# Mutations in a helical minibinder against a single-stranded DNA-binding protein

The starting design is a 71-residue minibinder that lays two helices against the single-stranded DNA-binding protein from Bacillota, or possibly one domain of it.

Target: MNKVMLIGRICNDLKKKYIGDSTVVQVSLAVQRRFKNSKNEYDTDFVQCELWGHNADFLEKNFSKGDMVAFEGAIRNNNYEKDGVKHYSNKIVVESVYFTGSTLMKKKQ

Starting binder: SEADLSYRDQFILREGRYLARNYPNATDRERRRVGRLREAFERRAARVTSDAELDALVAEAQARMDAVFRQ

Folding the sequences together gives this model.
């Protein structure tokens, strides 16, 4: 099983890119931790997410930087090599995009 | 797992799935009406203390959402 659920705020401007006939949007999602750290502050995780095709088109059309959004998806490899060094990394590939109440309420006529 | 989420977050995901599944073609006007409704329920979900209470709240919210789309 490989399932991720995220609720957070979009940190970047949404720019749709084309790779062949496919569209892609990359998102950094700010997810606040539920519990305070030792400094009595809430930490934020910045989760790297990637949306393709209909999901990319839907997000770009309906959401903006600063909006709350809910994602479901899966962890995928995001490994790369730079200057002869292998980097083992992950990204979230988003499978479903959902509105939250706050984002729905902010929609313009 | 989803059961490890706060009740508010569980509510947001369940209602997000419900809206996407049942009303994929909602207009911006309908989305705003539902959004005001959902904000109120999401605040209530933050005070939920049991699975049974969450299930009842979800059922109430879905019935209210359905009423918006049937008018």
């Amino acid at each position: 099983m490989n399932k991720v659920m995220l609720i957070g705020r979009i940190c970047n401007d949404l720019k749709k890119k084309y790779i062949g006939d496919s569209t892609v949007v990359q998102v950094s999602l700010a997810v606040q931790r539920r519990f305070k750290n030792s400094k009595n502050e809430y930490d934020t995780d910045f989760v790297q997410c990637e949306l393709w095709g209909h999901n990319a088109d839907f997000l770009e059309k309906n959401f903006s930087k600063g909006d709350m959004v809910a994602f479901e998806g899966a962890i995928r490899n995001n490994n790369y090599e730079k200057d002869g060094v292998k980097h083992y990394s992950n990204k979230i590939v988003v499978e479903s995009v959902y509105f939250t109440g706050s984002t729905l309420m902010k929609k313009k006529q | 797992s989803e059961a490890d989420l706060s009740y508010r977050d569980q509510f947001i995901l369940r209602e997000g799935r419900y809206l996407a599944r049942n009303y994929p073609n909602a207009t911006d006007r309908e989305r705003r009406r539902v959004g005001r409704l959902r904000e109120a329920f999401e605040r209530r979900a933050a005070r939920v203390t049991s699975d049974a209470e969450l299930d009842a709240l979800v059922a109430e919210a879905q019935a209210r959402m359905d009423a918006v789309f049937r008018q």

Binder helix 1 covers the target's strand residues Met5, Ile7 and Tyr98 and forms a salt bridge with its Glu72. Helix 2 follows the target from Phe99 to Lys108. Nothing here has been measured, and every structure and binding effect comes from computation. Each design mutates the incumbent, the best binder so far.

## Alanine 20 to isoleucine, arginine 38 to lysine

Binder Ala20 rests on target Tyr98, while Arg38 hydrogen-bonds to the target's Phe99 backbone and touches Thr100 and Leu104. The modelled interaction gets much weaker, with no reliable pose. Isoleucine may crowd Tyr98, but the two effects cannot be separated.

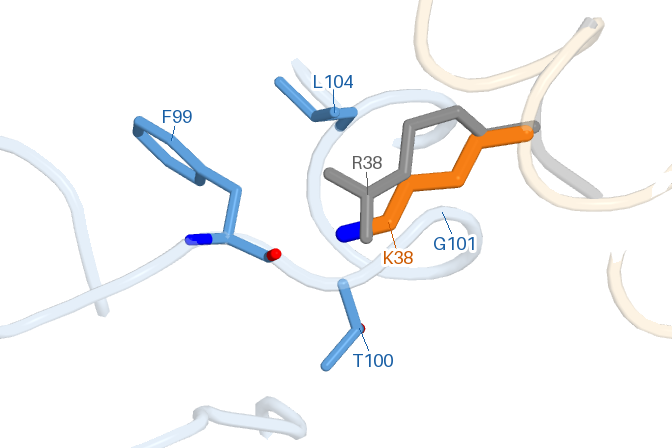
Arginine 38 to lysine, overlaid on the earlier pose near target Phe99 and Leu104, with the old side chain gray, the new one orange and the target blue. Each close-up shows one of several predicted models, with close polar atoms joined by dashes; the text counts only contacts that most of the models share.

## Arginine 36 to phenylalanine, glutamate 39 to glutamine

Both binder residues touch target Met105, and Glu39 also meets Gly101 and Ser102. Predicted binding is about the same. The replacements keep these contacts, suggesting that neither charge is essential.

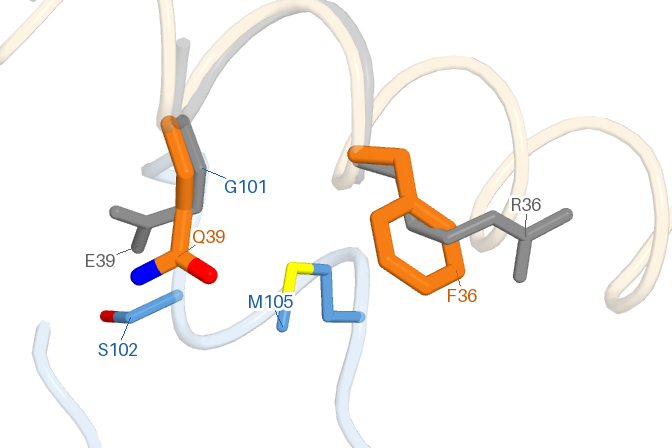
Arginine 36 to phenylalanine and glutamate 39 to glutamine, with target Gly101, Ser102 and Met105.

## Arginine 32 to methionine

Binder Arg32 lies against target Lys107 and Lys108. The calculation is indifferent to the mutation. Methionine keeps only the Lys107 contact, so the other probably adds little.

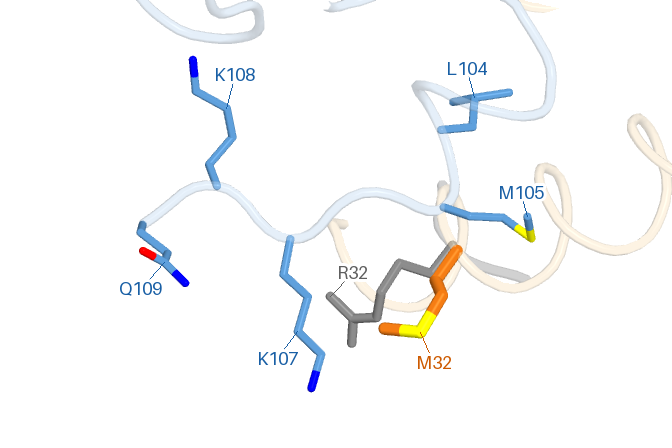
Arginine 32 to methionine, near target Lys107 and Lys108.

## Isoleucine 12 to alanine, asparagine 25 to aspartate

Binder Ile12 contacts target Ile7, whereas Asn25 sits in a loop without a lasting target contact. The pair is strongly disfavored by the calculation, which finds no dependable pose. A gap beside Ile7 or the added loop charge could be responsible.

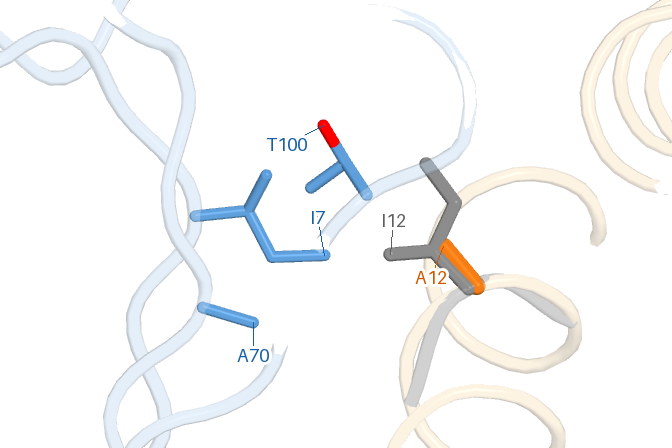
Isoleucine 12 to alanine, with target Ile7, Ala70 and Thr100.

## Glutamate 2 to leucine, glycine 16 to alanine

Binder Glu2 touches target Met5, and Gly16 grazes Tyr98 and Phe99. The predicted effect is strongly negative, and placement becomes uncertain. Even a methyl group may be too much where helix 1 passes so close, though Leu2 could contribute.

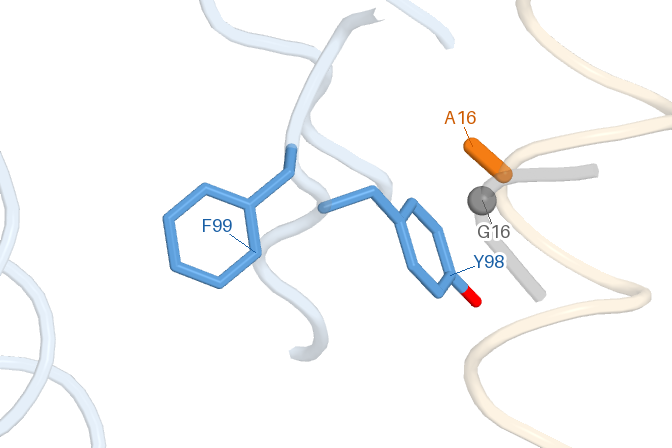
Glycine 16 to alanine, beside target Tyr98 and Phe99.

## Glycine 16 to tyrosine, glutamate 39 to leucine

Binder Gly16 faces target Tyr98 and Phe99, and Glu39 covers Gly101, Ser102 and Met105. This design is predicted to bind far more weakly and has no trustworthy pose. Both replacements of Gly16 are consistent with a lack of room, although neither is tested alone.

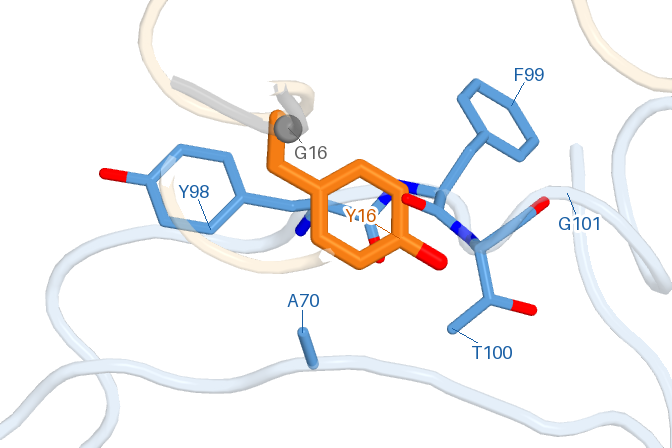
Glycine 16 to tyrosine, overlaid on the earlier pose near target Tyr98, Phe99 and Thr100.

## Glutamate 39 to isoleucine

Binder Glu39 sits on target Gly101, Ser102 and Met105 at the start of a helix. The modelled interaction gets stronger, and Ile39 enters the incumbent. It keeps all three contacts, while binder Arg38 leaves target Thr100. A nonpolar side chain probably suits this uncharged patch, since glutamate must shed water to sit there. Glutamine, still polar, brings no gain in its paired design.

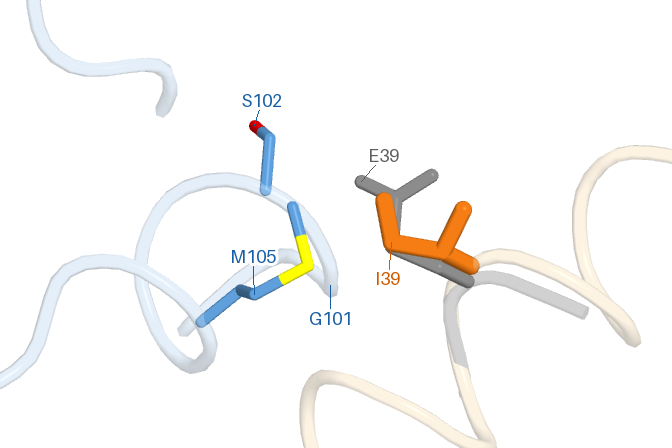
Glutamate 39 to isoleucine, against target Gly101, Ser102 and Met105.

## Arginine 38 to glutamate, glutamate 42 to glutamine

Binder Arg38 hydrogen-bonds to the target backbone at Phe99 and touches Leu104, while Glu42 bonds to the backbone at Gly101. The calculation heavily disfavors the pair. Both bonds vanish, and the replacements only brush the target. Glutamate may be a poor neighbor for the backbone oxygen that presumably engages arginine, but Gln42 may also contribute.

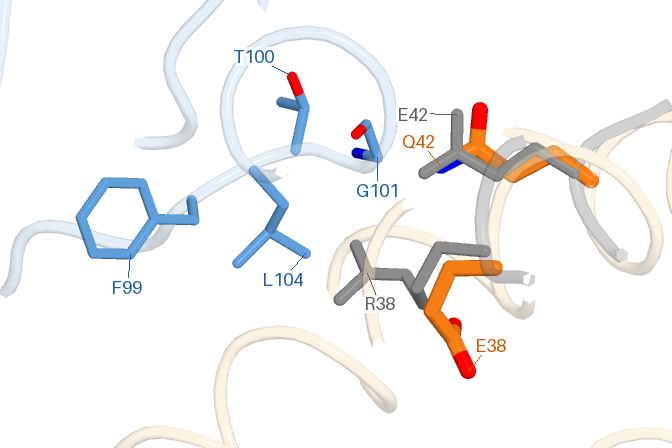
Arginine 38 to glutamate and glutamate 42 to glutamine, near target Phe99 to Gly101.

## Arginine 32 to proline, glycine 35 to isoleucine

In the incumbent, binder Arg32 touches target Lys107 and Lys108 and bonds to the Lys107 backbone. Gly35 skims target Gly101, Leu104 and Met105. Predicted binding is much weaker, with no settled pose. Proline could distort helix 2, and isoleucine could push it off the target.

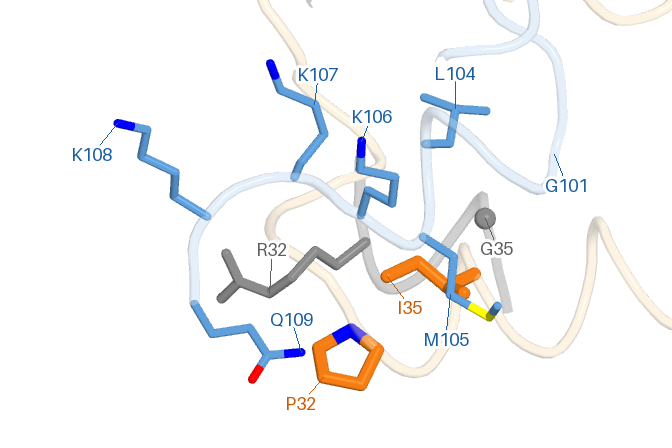
Arginine 32 to proline and glycine 35 to isoleucine, overlaid on the earlier pose near target Leu104, Met105 and Lys107.

## Arginine 32 to leucine, glycine 35 to asparagine

Binder Arg32 reaches the target's Lys107 and Lys108, and Gly35 lies near Leu104 and Met105. The predicted effect is sharply negative. Leu32 finds no steady partner, Asn35 grazes target Thr100 and Gly101, and binder Leu19 and Arg36 lose Leu104 and Met105, respectively. Since methionine is tolerated at 32, added bulk at 35 is the likelier cause.

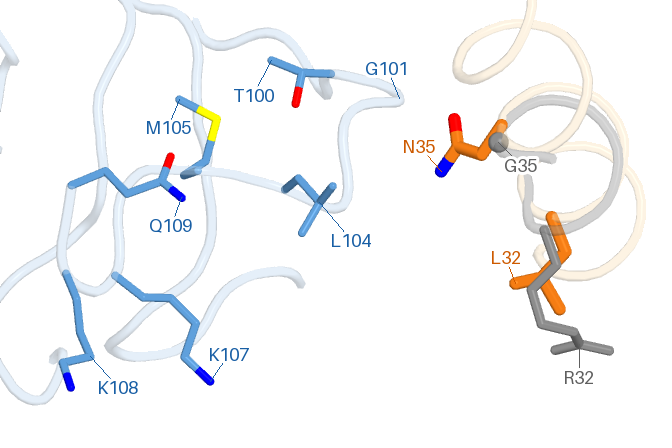
Arginine 32 to leucine and glycine 35 to asparagine, near target Gly101, Met105 and Lys107.

## Glutamate 2 to glutamine, arginine 38 to leucine

Binder Glu2 contacts target Met5, while Arg38 bonds to the Phe99 backbone and meets Leu104. The design is predicted to bind more tightly, and both mutations are carried forward. Gln2 moves to target Phe35, Leu38 lightly touches Gly101 and Leu104, and binder Leu13 gains target Ile7. Arginine's hydrogen bond appears dispensable. Leucine may be easier to bury here than a charged residue, but the gain belongs to the pair.

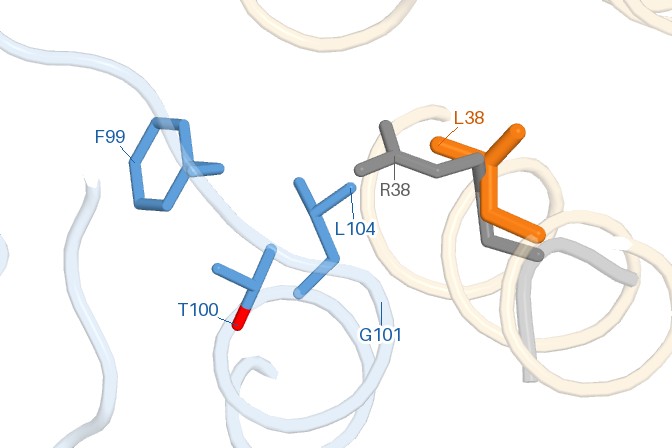
Arginine 38 to leucine, with target Phe99, Gly101 and Leu104.

## Arginine 32 to tryptophan, glycine 35 to valine

Binder Arg32 engages target Lys107 and Lys108, with Gly35 close to the helix at Gly101 to Met105. The modelled interaction weakens greatly. The binder adopts a different pose, with Trp32 on target Met5 and Ile7 and Val35 on Ile7 and Ala70. The original arrangement probably cannot accommodate the extra bulk.

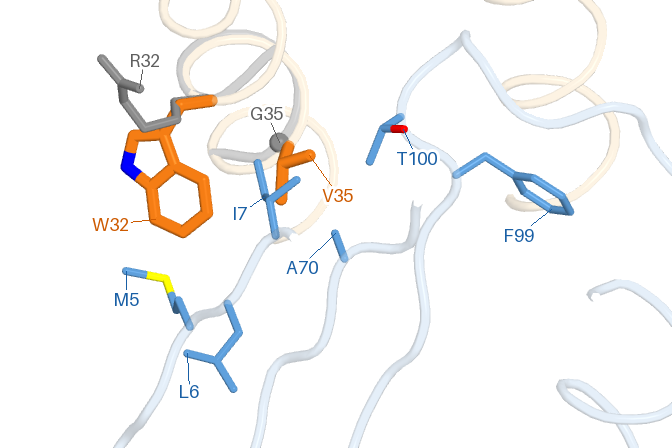
Arginine 32 to tryptophan and glycine 35 to valine, with the old binder overlaid on the new pose near target Met5, Ile7 and Ala70.

## Serine 6 to tyrosine, aspartate 9 to asparagine

Binder Ser6 hardly reaches the target's loop residue Arg34, while Asp9 forms a salt bridge with it and touches Ile7. The calculation favors this pair, which joins the incumbent. Tyr6 lies against Arg34, and Asn9 keeps Ile7. Binder Asp4 takes over the salt bridge and also meets target Phe35, while Arg32 releases Lys107. A better hold on the loop may explain the gain, though neither mutation is isolated.

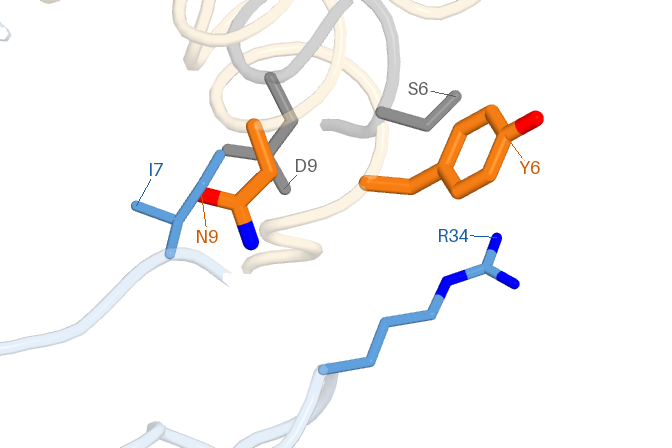
Serine 6 to tyrosine and aspartate 9 to asparagine, with target Ile7 and Arg34.

## Tyrosine 6 to leucine, leucine 13 to tyrosine

Binder Tyr6 covers target Arg34, and Leu13 touches Met5, Glu72 and Tyr98. Predicted binding is essentially unchanged, so the incumbent stays. Leu6 still covers Arg34, suggesting that a ring is optional. Tyr13 hydrogen-bonds to target Glu72 as binder Arg17 loses its salt bridge there, perhaps an even trade.

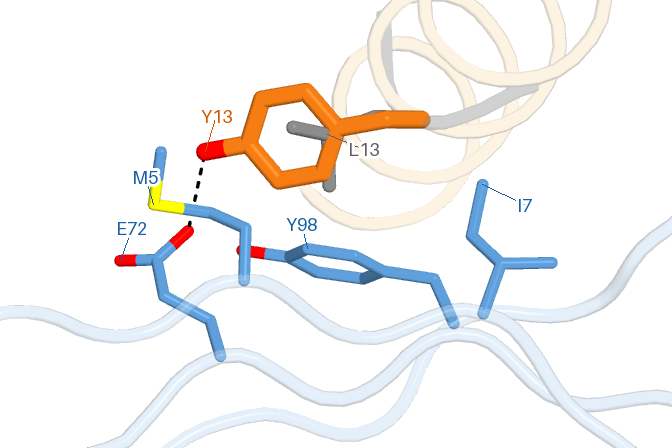
Leucine 13 to tyrosine, among target Met5, Glu72 and Tyr98.

## Alanine 3 to serine, arginine 17 to glutamine

Binder Ala3 brushes target Arg34 to Lys36 and Tyr42. Arg17 pairs with target Glu72 and rests on Tyr98. The predicted effect is neutral, and neither mutation is kept. Ser3 makes a backbone hydrogen bond with Tyr42, while Gln17 hydrogen-bonds to Glu72 and retains Tyr98. An uncharged donor seems adequate at 17.

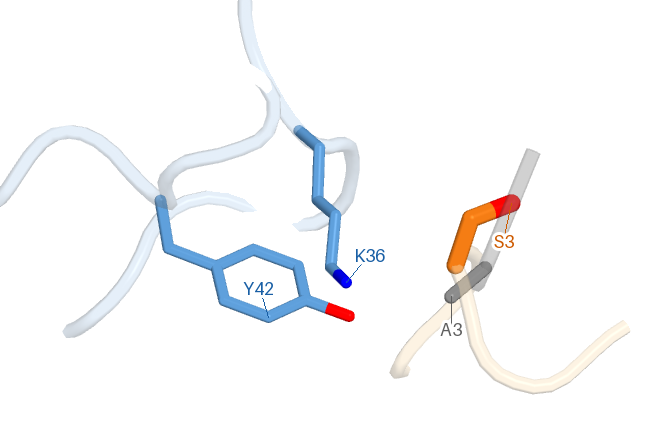
Alanine 3 to serine, near target Lys36 and Tyr42.

## Isoleucine 12 to asparagine

Binder Ile12 now contacts target Ile7 and Thr100. The modelled interaction holds about level, leaving the incumbent in place. Asn12 only grazes Ile7, and binder Glu42 loses its bond to target Gly101. The contacts do not explain this tolerance, which cautions against blaming the earlier Ala12 result on lost packing alone.

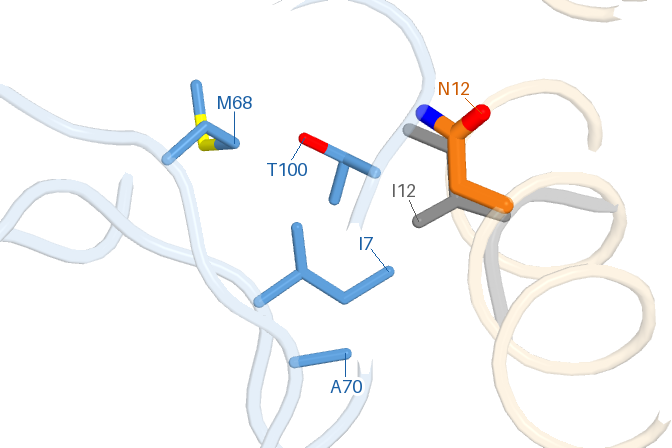
Isoleucine 12 to asparagine, near target Ile7 and Thr100.

## Leucine 5 to phenylalanine, arginine 31 to isoleucine

Binder Leu5 nestles among target Gln32, Arg34 and Tyr42, with a backbone-to-backbone hydrogen bond to Arg34. Arg31 bonds to target Asn62 and touches Phe99 and Leu104. The calculation strongly disfavors the pair. Phe5 loses Arg34, binder Asp4 loses its packing on that loop, and Ile31 keeps only Leu104. Both ends of the interface seem to loosen, so either mutation could be responsible.

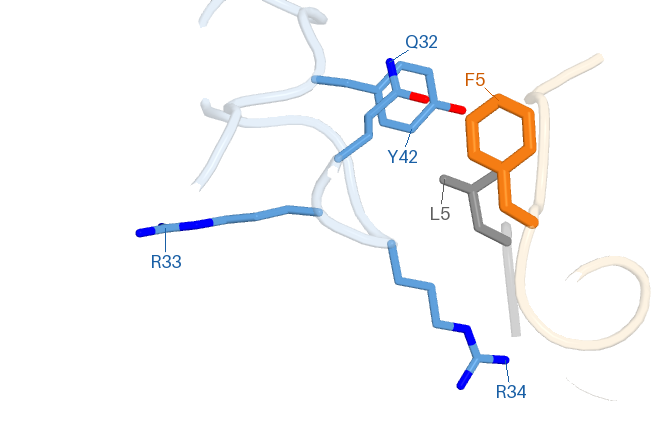
Leucine 5 to phenylalanine, with target Gln32, Arg34 and Tyr42.

## The resulting binder and the target's preferences

The best design carries Gln2, Tyr6, Asn9, Leu38 and Ile39. It is predicted to bind much more tightly than the start, with a confidently modelled interface.

Final binder: SQADLYYRNQFILREGRYLARNYPNATDRERRRVGRLLIAFERRAARVTSDAELDALVAEAQARMDAVFRQ

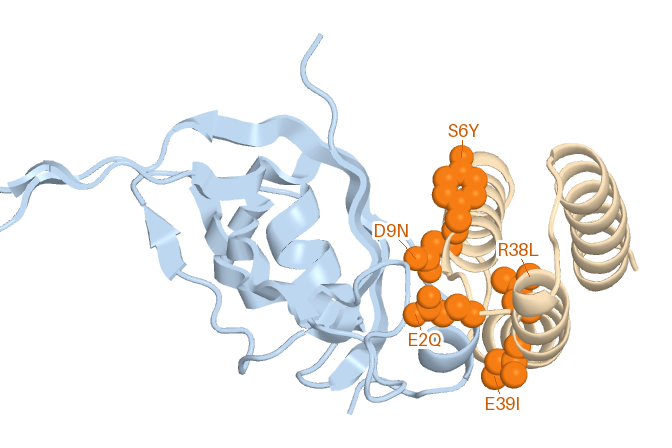
The final complex, with the target pale blue, the binder pale orange and the side chains that differ from the start as orange spheres.

The predictions favor a nonpolar face on helix 2. Ile39 against target Gly101, Ser102 and Met105 is the only isolated gain, and Leu38 is favored together with Gln2. At the target's Arg34 loop, they favor binder Asp4 for the salt bridge, Leu5 for a close fit, and a sizeable side chain such as tyrosine or leucine at 6, alongside Asn9. Across the strands, binder Leu13 covers target Met5 and Tyr98, and target Glu72 accepts a charged or neutral hydrogen-bond donor. Binder positions 12, 32 and 36 tolerate some variation.

The calculations argue for keeping Gly16, Gly35 and Ala20 small and retaining Arg31's reach to target Asn62. They also argue against glutamate at 38 and proline in helix 2. These cautions all come from paired mutations, so each remains an inference.